# Interface chemistry of a minibinder against a bacterial flavodoxin-like protein

The target was a bacterial protein containing a flavodoxin-like domain, and the sequence shown may cover only that domain.

Target sequence: MTSLVVYYSLTGKTRLAAQAIAETLNAPLVEIQETRPIPVPFVYISGGFAAFTNRGRNICPMEVDIKQYDRIFVGSPIWASRPAPAVNSFIYQTDFDGPDIVPFFTMGGDNAEKALANITAKIEKSRGKVAGSFAITSYKMSGEEIIARAKEAIKKFSS

Starting binder, 74 residues: MDPLDKFGLAFYKLIKAALDPKASKKEIRKRLKEFEKALKELEKGFTDPDDYKVIKKRFQKVVKIIRKEKLGEN

Predicted starting complex, target first:
Amino acid sequence: MTSLVVYYSLTGKTRLAAQAIAETLNAPLVEIQETRPIPVPFVYISGGFAAFTNRGRNICPMEVDIKQYDRIFVGSPIWASRPAPAVNSFIYQTDFDGPDIVPFFTMGGDNAEKALANITAKIEKSRGKVAGSFAITSYKMSGEEIIARAKEAIKKFSS
Amino acid sequence: MDPLDKFGLAFYKLIKAALDPKASKKEIRKRLKEFEKALKELEKGFTDPDDYKVIKKRFQKVVKIIRKEKLGEN
Repeated sequence: MTSLVVYYSLTGKTRLAAQAIAETLNAPLVEIQETRPIPVPFVYISGGFAAFTNRGRNICPMEVDIKQYDRIFVGSPIWASRPAPAVNSFIYQTDFDGPDIVPFFTMGGDNAEKALANITAKIEKSRGKVAGSFAITSYKMSGEEIIARAKEAIKKFSS
Repeated sequence: MDPLDKFGLAFYKLIKAALDPKASKKEIRKRLKEFEKALKELEKGFTDPDDYKVIKKRFQKVVKIIRKEKLGEN
């Protein structure tokens, strides 16, 4: 079984979790990069408009073909009971038919239910099959604690 | 409408007004007030306050630019 890890991270906690997952599974790791969502003095048009519509100019083009993998892990922090906008844009513009998809979150609280339901519905709308999901608490954790939690969470996906 | 959608819409309306050469200072102040309220309410949606702090700082810079360039404020 071949896996890929795709993620967005703002403050690094989701990145640490995604790195730990990729290292454990010996999987490639791809970061979703926002286009420069810039407060330019007189123009913040494409980023703001894309964020409002969730329609896709807020992330850089990606050089990975997800269909060559059996399983894709998609990682995000939880913002307003949803994935971060960059992750929503990635899902919207990607055809997920083929691989099993495993969304995951880093969070500060203890309830990911709404965010997991939200990302699952979006993946399914993009023809994806969600084959599992998880969330890990990362707020006020050391990097070592985040890594350990990520490794524990993916034990059920080891193959 | 959830806090992230409200924030995005308020930002879009603010930028649209700020780029409109026909927009009055009164309209721009209205959009700024609405945006700053949406930015404050956005905090409730973040389970990790560290992410919110970065977002808040980025958009407060945008607010400062608009106030200076369109309203003559520092």

The site consisted mostly of target loops, which carried Leu10, Thr11, Trp79, Ala80, Arg82, Gly108, Tyr139 and the stretch from Pro37 to Pro41. Nearby target helices contributed Lys13, Tyr44, Ile45 and Pro85. Nothing here was measured, and every structure and outcome is a computed prediction.

Each variant was made by swapping binder residues in the incumbent, the best design up to that point, and was compared with it.

## The faces of binder helices 1 and 3

The first variant changed isoleucine 15 to alanine, leucine 19 to phenylalanine and isoleucine 55 to glutamine. Predicted affinity decreased. Ala15 gained contact with target Phe49, and Phe19 still met target Phe42. Gln55, like the isoleucine, lay against target Leu10 and Trp79. A polar amide may suit that hydrophobic surface poorly, although its effect was not isolated.

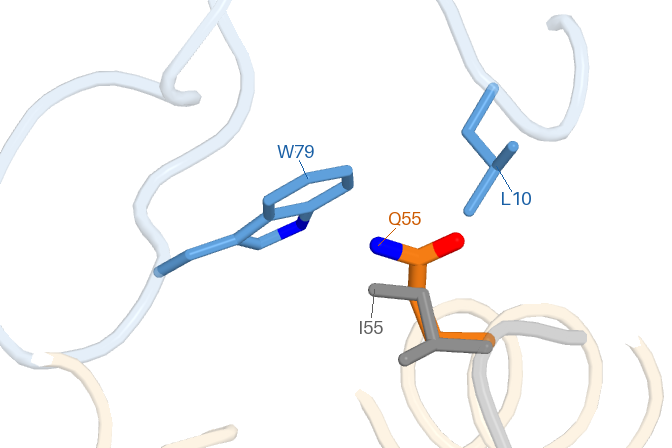
Isoleucine 55 to glutamine beside target Leu10 and Trp79, with the old side chain in gray, the new one in orange and target residues in blue. Only one of the repeated predictions is pictured each time, with dashes for its possible hydrogen bonds; the text follows the consensus of the predictions, so the two can differ.

Swapping leucine 4 to asparagine and valine 54 to tyrosine was predicted to impair binding. Asn4 remained against target Pro85, and Tyr54 reached target Thr11 as well as Leu10. The binder moved, however, and its Asp5 lost a salt bridge to target Arg82. Either a polar group against proline or a bulky ring in place of valine could have been responsible.

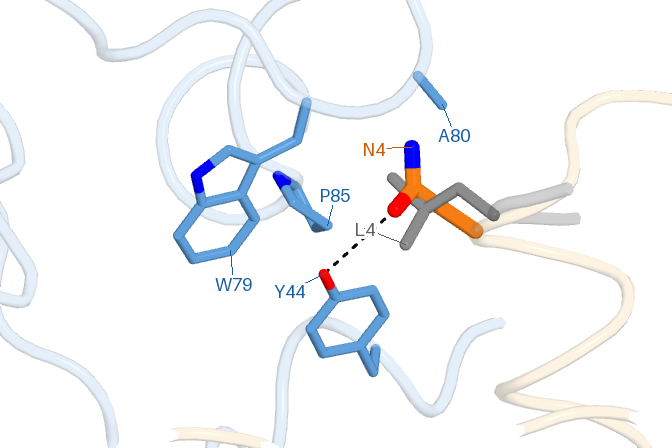
Leucine 4 to asparagine, with target Tyr44, Trp79, Ala80 and Pro85.

With phenylalanine 11 to arginine, tyrosine 12 to histidine and glutamate 69 to alanine, predicted affinity was essentially unchanged. The binder repositioned, His12 lacked the tyrosine's contact with target Phe49, and Arg11 only grazed that ring. Position 69 stayed clear of the target. The Phe49 contact thus appeared dispensable, and the starting design remained the incumbent.

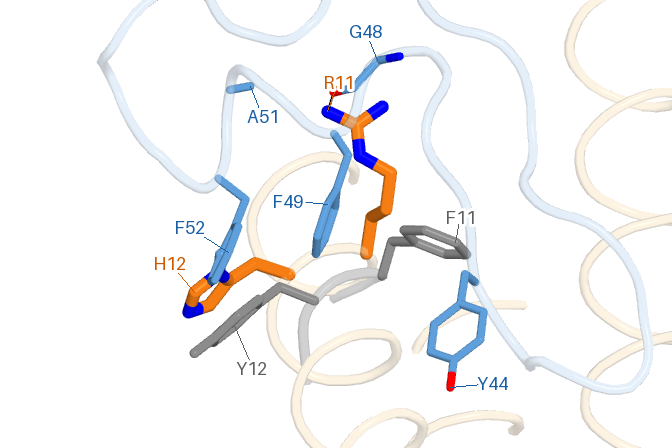
Phenylalanine 11 to arginine and tyrosine 12 to histidine, with target Tyr44, Phe49 and Phe52.

## The binder loop and the start of helix 3

A variant combining phenylalanine 11 to methionine, threonine 47 to isoleucine and aspartate 50 to serine was less likely to bind, by the model, and could not be placed reliably. In the incumbent, Thr47 had hydrogen-bonded to the backbone of target Gly108, and Asp50 had formed a salt bridge with target Lys13. Isoleucine has no hydroxyl and serine no charge, so either loss may have contributed.

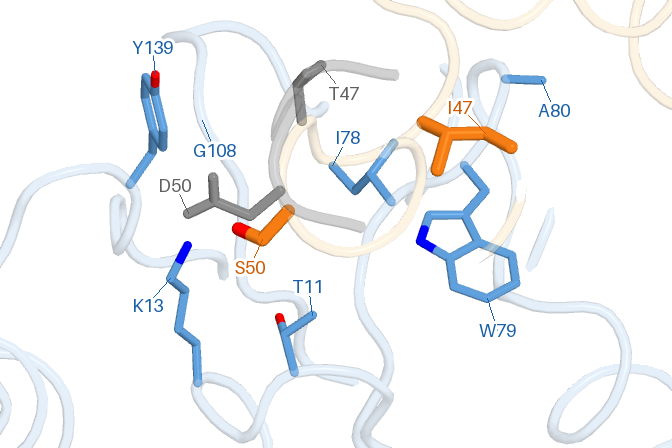
Threonine 47 to isoleucine and aspartate 50 to serine, laid onto the earlier design's pose, with target Lys13 and Gly108.

Predicted affinity was lower for aspartate 2 to glutamate, phenylalanine 46 to leucine and aspartate 51 to asparagine, and no dependable binding geometry emerged. Asp2 had paired with target Arg82, Phe46 had rested on target Trp79, and Asp51 had hydrogen-bonded to target Thr11 and Trp79. Asparagine keeps aspartate's shape but replaces an accepting oxygen with a donor group, which could have disrupted those bonds.

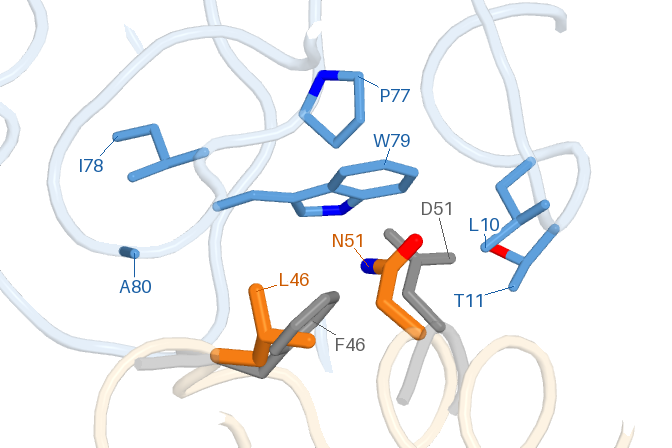
Aspartate 51 to asparagine and phenylalanine 46 to leucine, with target Leu10, Thr11 and Trp79.

The single swap of aspartate 51 to glutamate was predicted to improve binding. Glu51 kept the hydrogen bonds to target Thr11 and Trp79, while its close packing moved from Leu10 and Trp79 to Thr11. The binder adjusted its position, bringing its Asp50 against target Tyr139. The extra methylene plausibly let the carboxylate reach the same donors from a more favorable placement. This variant became the incumbent.

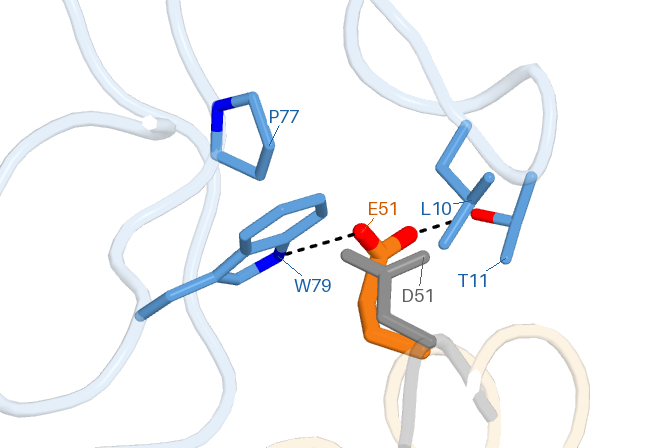
Aspartate 51 to glutamate, with target Leu10, Thr11, Pro77 and Trp79.

Next came phenylalanine 11 to isoleucine, phenylalanine 46 to leucine and threonine 47 to alanine, for which predicted affinity decreased. In an altered pose, Ile11 only brushed target Ile45, against which the phenylalanine had rested, while Leu46 still met target Trp79. Ala47 touched target Gly108 but lost the threonine's hydrogen bonds to the backbone of Gly108 and Gly109. Exposed backbone benefits from a polar partner, so the missing hydroxyl was a plausible cause.

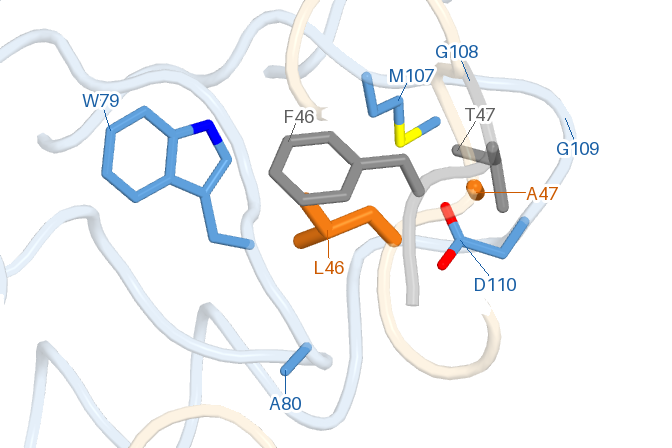
Threonine 47 to alanine and phenylalanine 46 to leucine, with target Trp79, Gly108 and Gly109.

Together, aspartate 48 to threonine, glutamate 51 to glutamine and phenylalanine 59 to glutamine were predicted to impair binding severely. The model settled on no convincing complex. Phe59 had made no lasting contact in the incumbent, whereas Asp48 had paired with target Lys13 and lain against Tyr139, and Glu51 had engaged target Thr11 and Trp79. Removing both carboxylates seemed the likelier explanation.

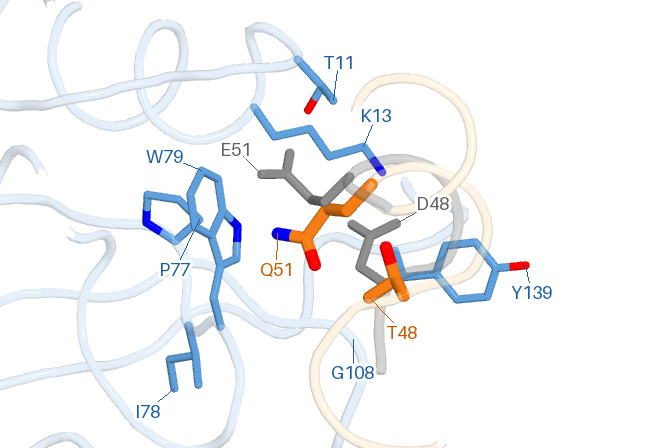
Glutamate 51 to glutamine and aspartate 48 to threonine, laid onto the earlier design's pose, with target Thr11, Lys13, Trp79 and Tyr139.

For phenylalanine 46 to leucine with aspartate 48 to proline, predicted affinity was much lower. The binder loop changed partners: Leu46 left target Trp79 for Ile78, Gly108, Gly109 and Asn111, and Thr47 moved from target Gly108 to Trp79 and Ala80. Pro48 met target Met107 and Gly108, without the former salt bridge to Lys13 or contact with Tyr139. Proline removes the charge and constrains the backbone, and the new contacts evidently did not compensate.

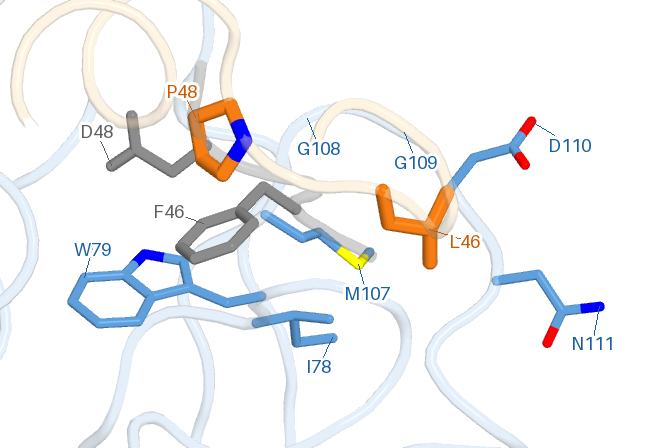
Phenylalanine 46 to leucine and aspartate 48 to proline, with the old binder laid onto the new pose and target Ile78, Trp79, Met107 and Gly108 drawn.

A variant carrying phenylalanine 46 to arginine and glutamate 51 to serine was far less likely to bind, by the model, and its placement was uncertain. Both original residues had engaged target Trp79. Arginine put a charge where a hydrophobic ring had been, and serine was probably too short to reproduce the glutamate's hydrogen bonds.

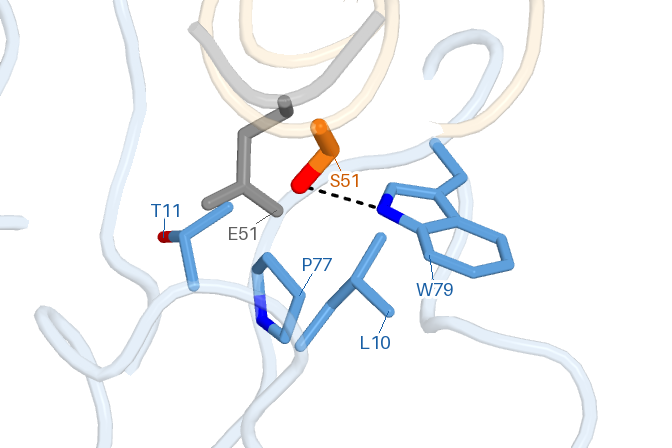
Glutamate 51 to serine, with target Leu10, Thr11, Pro77 and Trp79.

## Binder helix 3 and the surroundings of target Trp79

Phenylalanine 59 to tryptophan left predicted affinity about where it was. Neither ring held a persistent contact with the target, so the added surface apparently went unused. The swap was not retained.

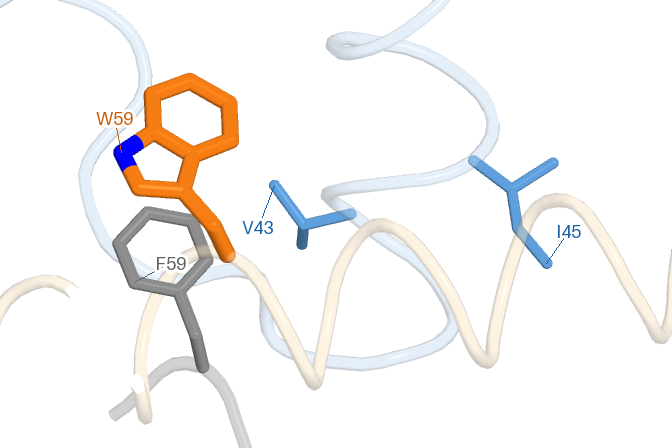
Phenylalanine 59 to tryptophan, with target Val43 and Ile45.

When glycine 45 to alanine was paired with phenylalanine 46 to methionine, predicted affinity increased. Ala45 nestled against target Ala80, replacing the glycine's backbone hydrogen bond to that residue, and Met46 kept the contact with target Trp79. Alanine may have stabilized the end of helix 2, and flexible methionine may have fitted the indole ring well, but the contributions were not separated. Both swaps entered the incumbent.

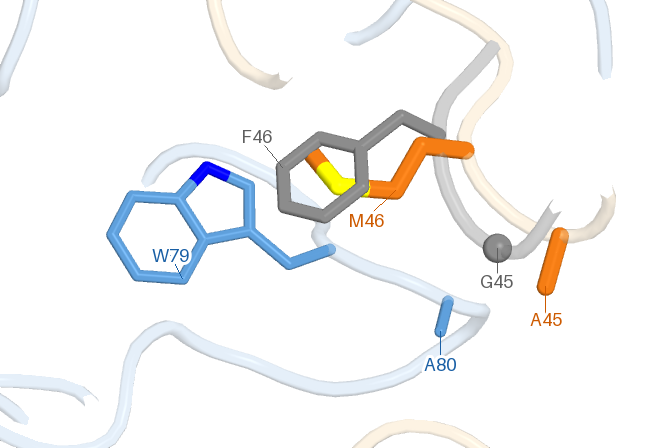
Glycine 45 to alanine and phenylalanine 46 to methionine, with target Trp79 and Ala80.

Phenylalanine 11 to methionine with isoleucine 66 to leucine had little predicted effect on binding and was set aside. Met11 lay against target Gly48, whereas the phenylalanine had skimmed Tyr44. Position 66 stayed off the interface. The changing partners of position 11 suggested a loosely defined edge of the site.

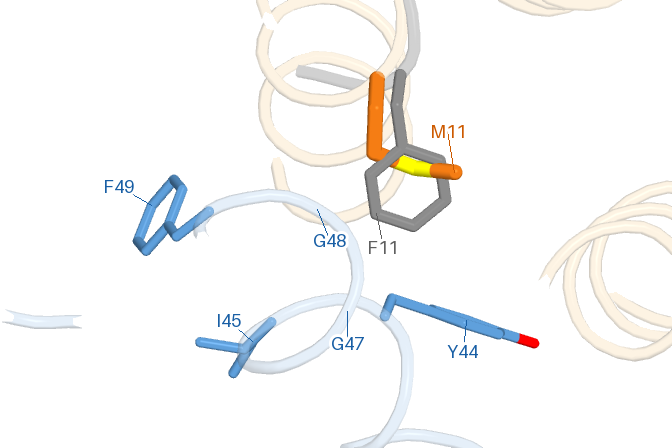
Phenylalanine 11 to methionine, with target Tyr44, Ile45, Gly48 and Phe49.

Predicted affinity was also similar after valine 62 to isoleucine, so the incumbent stood. The longer side chain reached target Val43, where valine had made no stable contact, but this small hydrophobic addition seemed to count for little.

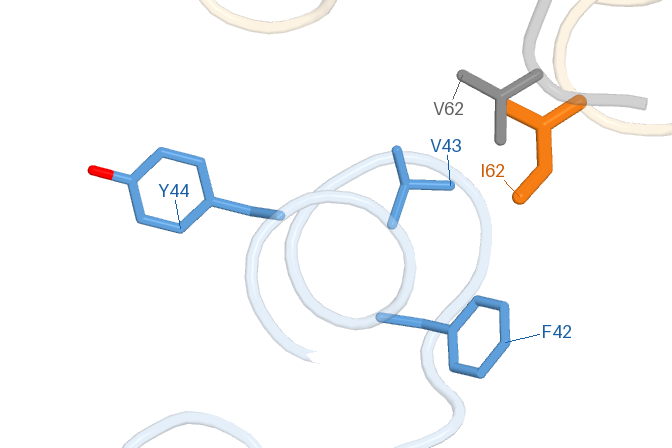
Valine 62 to isoleucine, with target Phe42, Val43 and Tyr44.

With methionine 46 to asparagine, glutamate 51 to leucine and phenylalanine 59 to glutamine, predicted affinity decreased sharply. No trustworthy pose was found. Position 59 had been out of contact, but asparagine offered target Trp79 less hydrophobic surface than methionine, and leucine could not accept hydrogen bonds from target Thr11 or Trp79. Disturbing both sides of this polar and hydrophobic patch probably accounted for the drop.

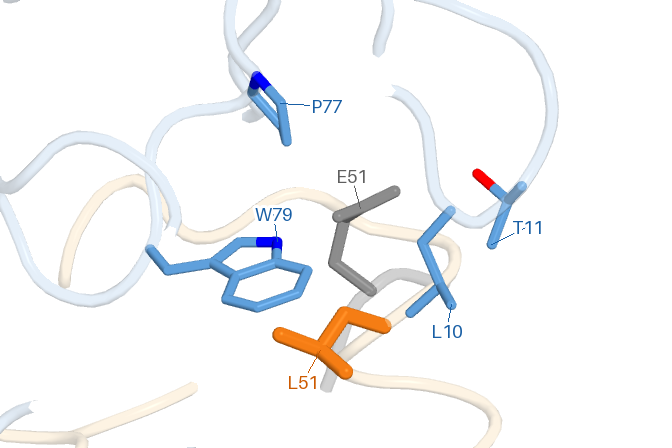
Glutamate 51 to leucine, with target Leu10, Thr11, Pro77 and Trp79.

Aspartate 2 to methionine, glutamate 51 to aspartate and phenylalanine 59 to serine together left predicted affinity roughly level, and none was kept. Met2 traded the salt bridge with target Arg82 for simple packing, Ser59 remained out of contact, and Asp51 preserved the hydrogen bonds to target Thr11 and Trp79. As the binder moved, Thr47 lost its bond to target Gly108 and Asp48 left target Tyr139, while Leu4 and Phe11 gained target Trp79 and Phe52, respectively. Gains may have offset losses, and either acid appeared workable at position 51.

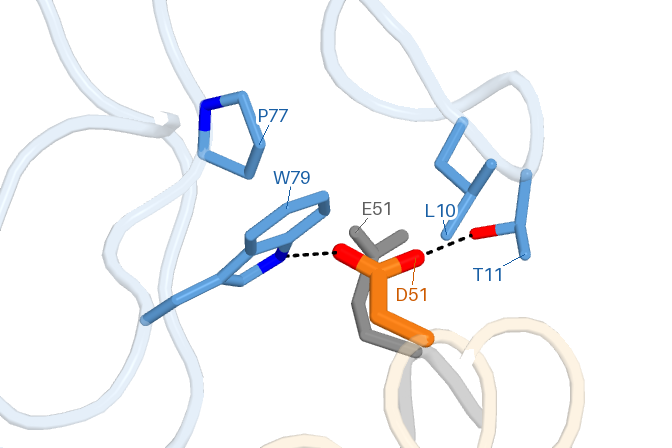
Glutamate 51 to aspartate, with target Leu10, Thr11, Pro77 and Trp79.

## The outer parts of binder helices 1 and 3

Predicted affinity was higher with lysine 6 to arginine, phenylalanine 7 to valine and glutamate 69 to lysine. None of these positions held a consistent target contact before or after, so direct interactions did not explain the result. The binder did settle differently, perhaps through altered helix packing or charge. All three swaps were carried into the incumbent.

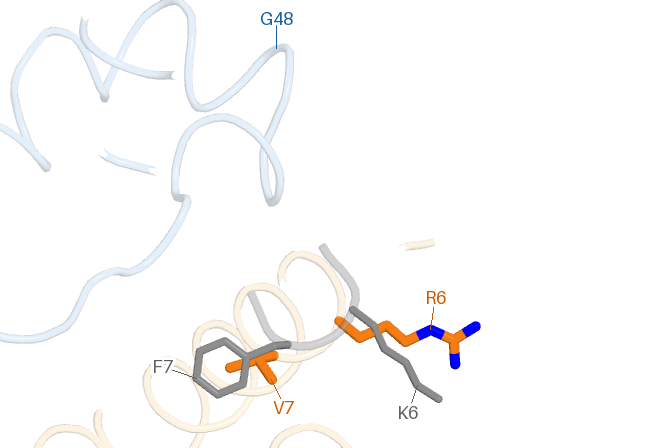
Phenylalanine 7 to valine and lysine 6 to arginine, with target Gly48.

Phenylalanine 59 to tyrosine made no appreciable difference to predicted affinity and was not adopted. In the incumbent's new pose, Phe59 lay against target Ile38 and Val40, whereas Tyr59 kept only Ile38. Binder Pro3 gained contact with target Ala80, and Glu51 lost its packing against target Trp79. The hydroxyl offered no evident advantage on this nonpolar patch.

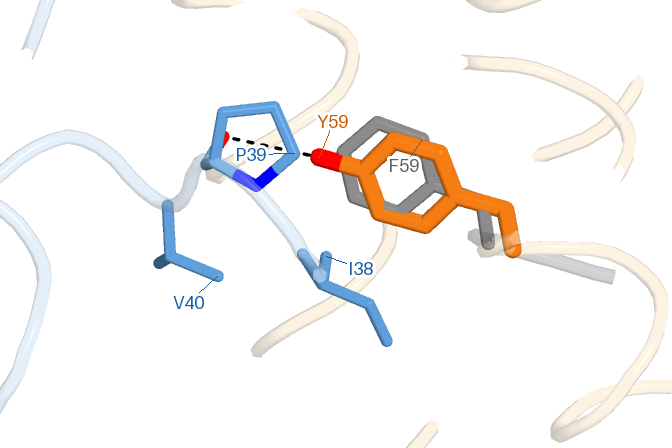
Phenylalanine 59 to tyrosine, with target Ile38, Pro39 and Val40.

## The complete interface

The best design overall differed from the start by lysine 6 to arginine, phenylalanine 7 to valine, glycine 45 to alanine, phenylalanine 46 to methionine, aspartate 51 to glutamate and glutamate 69 to lysine. Its predicted affinity was much higher, and its interface was modelled with confidence.

Final binder: MDPLDRVGLAFYKLIKAALDPKASKKEIRKRLKEFEKALKELEKAMTDPDEYKVIKKRFQKVVKIIRKKKLGEN

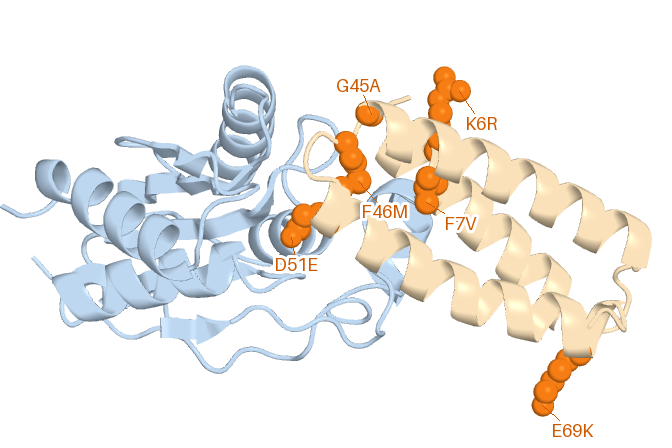
The whole final complex, with the target in pale blue, the binder in pale orange and side chains that differ from the start as orange spheres.

The predictions favored a carboxylate at binder position 51 to accept hydrogen bonds from target Thr11 and Trp79, with glutamate ahead in the one direct comparison. Around it, they favored hydrophobic residues: Ala45 against target Ala80, Met46 against Trp79, Leu4 against Trp79 and Pro85, and Val54 and Ile55 against Leu10.

The favored designs also kept binder Asp48 and Asp50 facing target Lys13 and, with binder Pro49, resting on Tyr139. Threonine remained the preferred residue beside target Gly108, although its hydrogen bond was absent from the final model. Binder Asp2 and Asp5 paired with target Arg82, though Asp2 appeared replaceable. Binder Phe11, Phe59 and Val62 covered target Ile38, but positions 11, 59 and 62 had tolerated swaps, and added bulk at the last two brought no predicted benefit.

The predictions argued against uncharged residues at 48, 50 or 51, loss of the hydroxyl at 47, and polar residues at 4, 46 or 55. Leucine at 46 likewise appeared only in variants with lower predicted affinity. Each of these cautions came from combined swaps, and the most consistent was to keep an acidic side chain at position 51.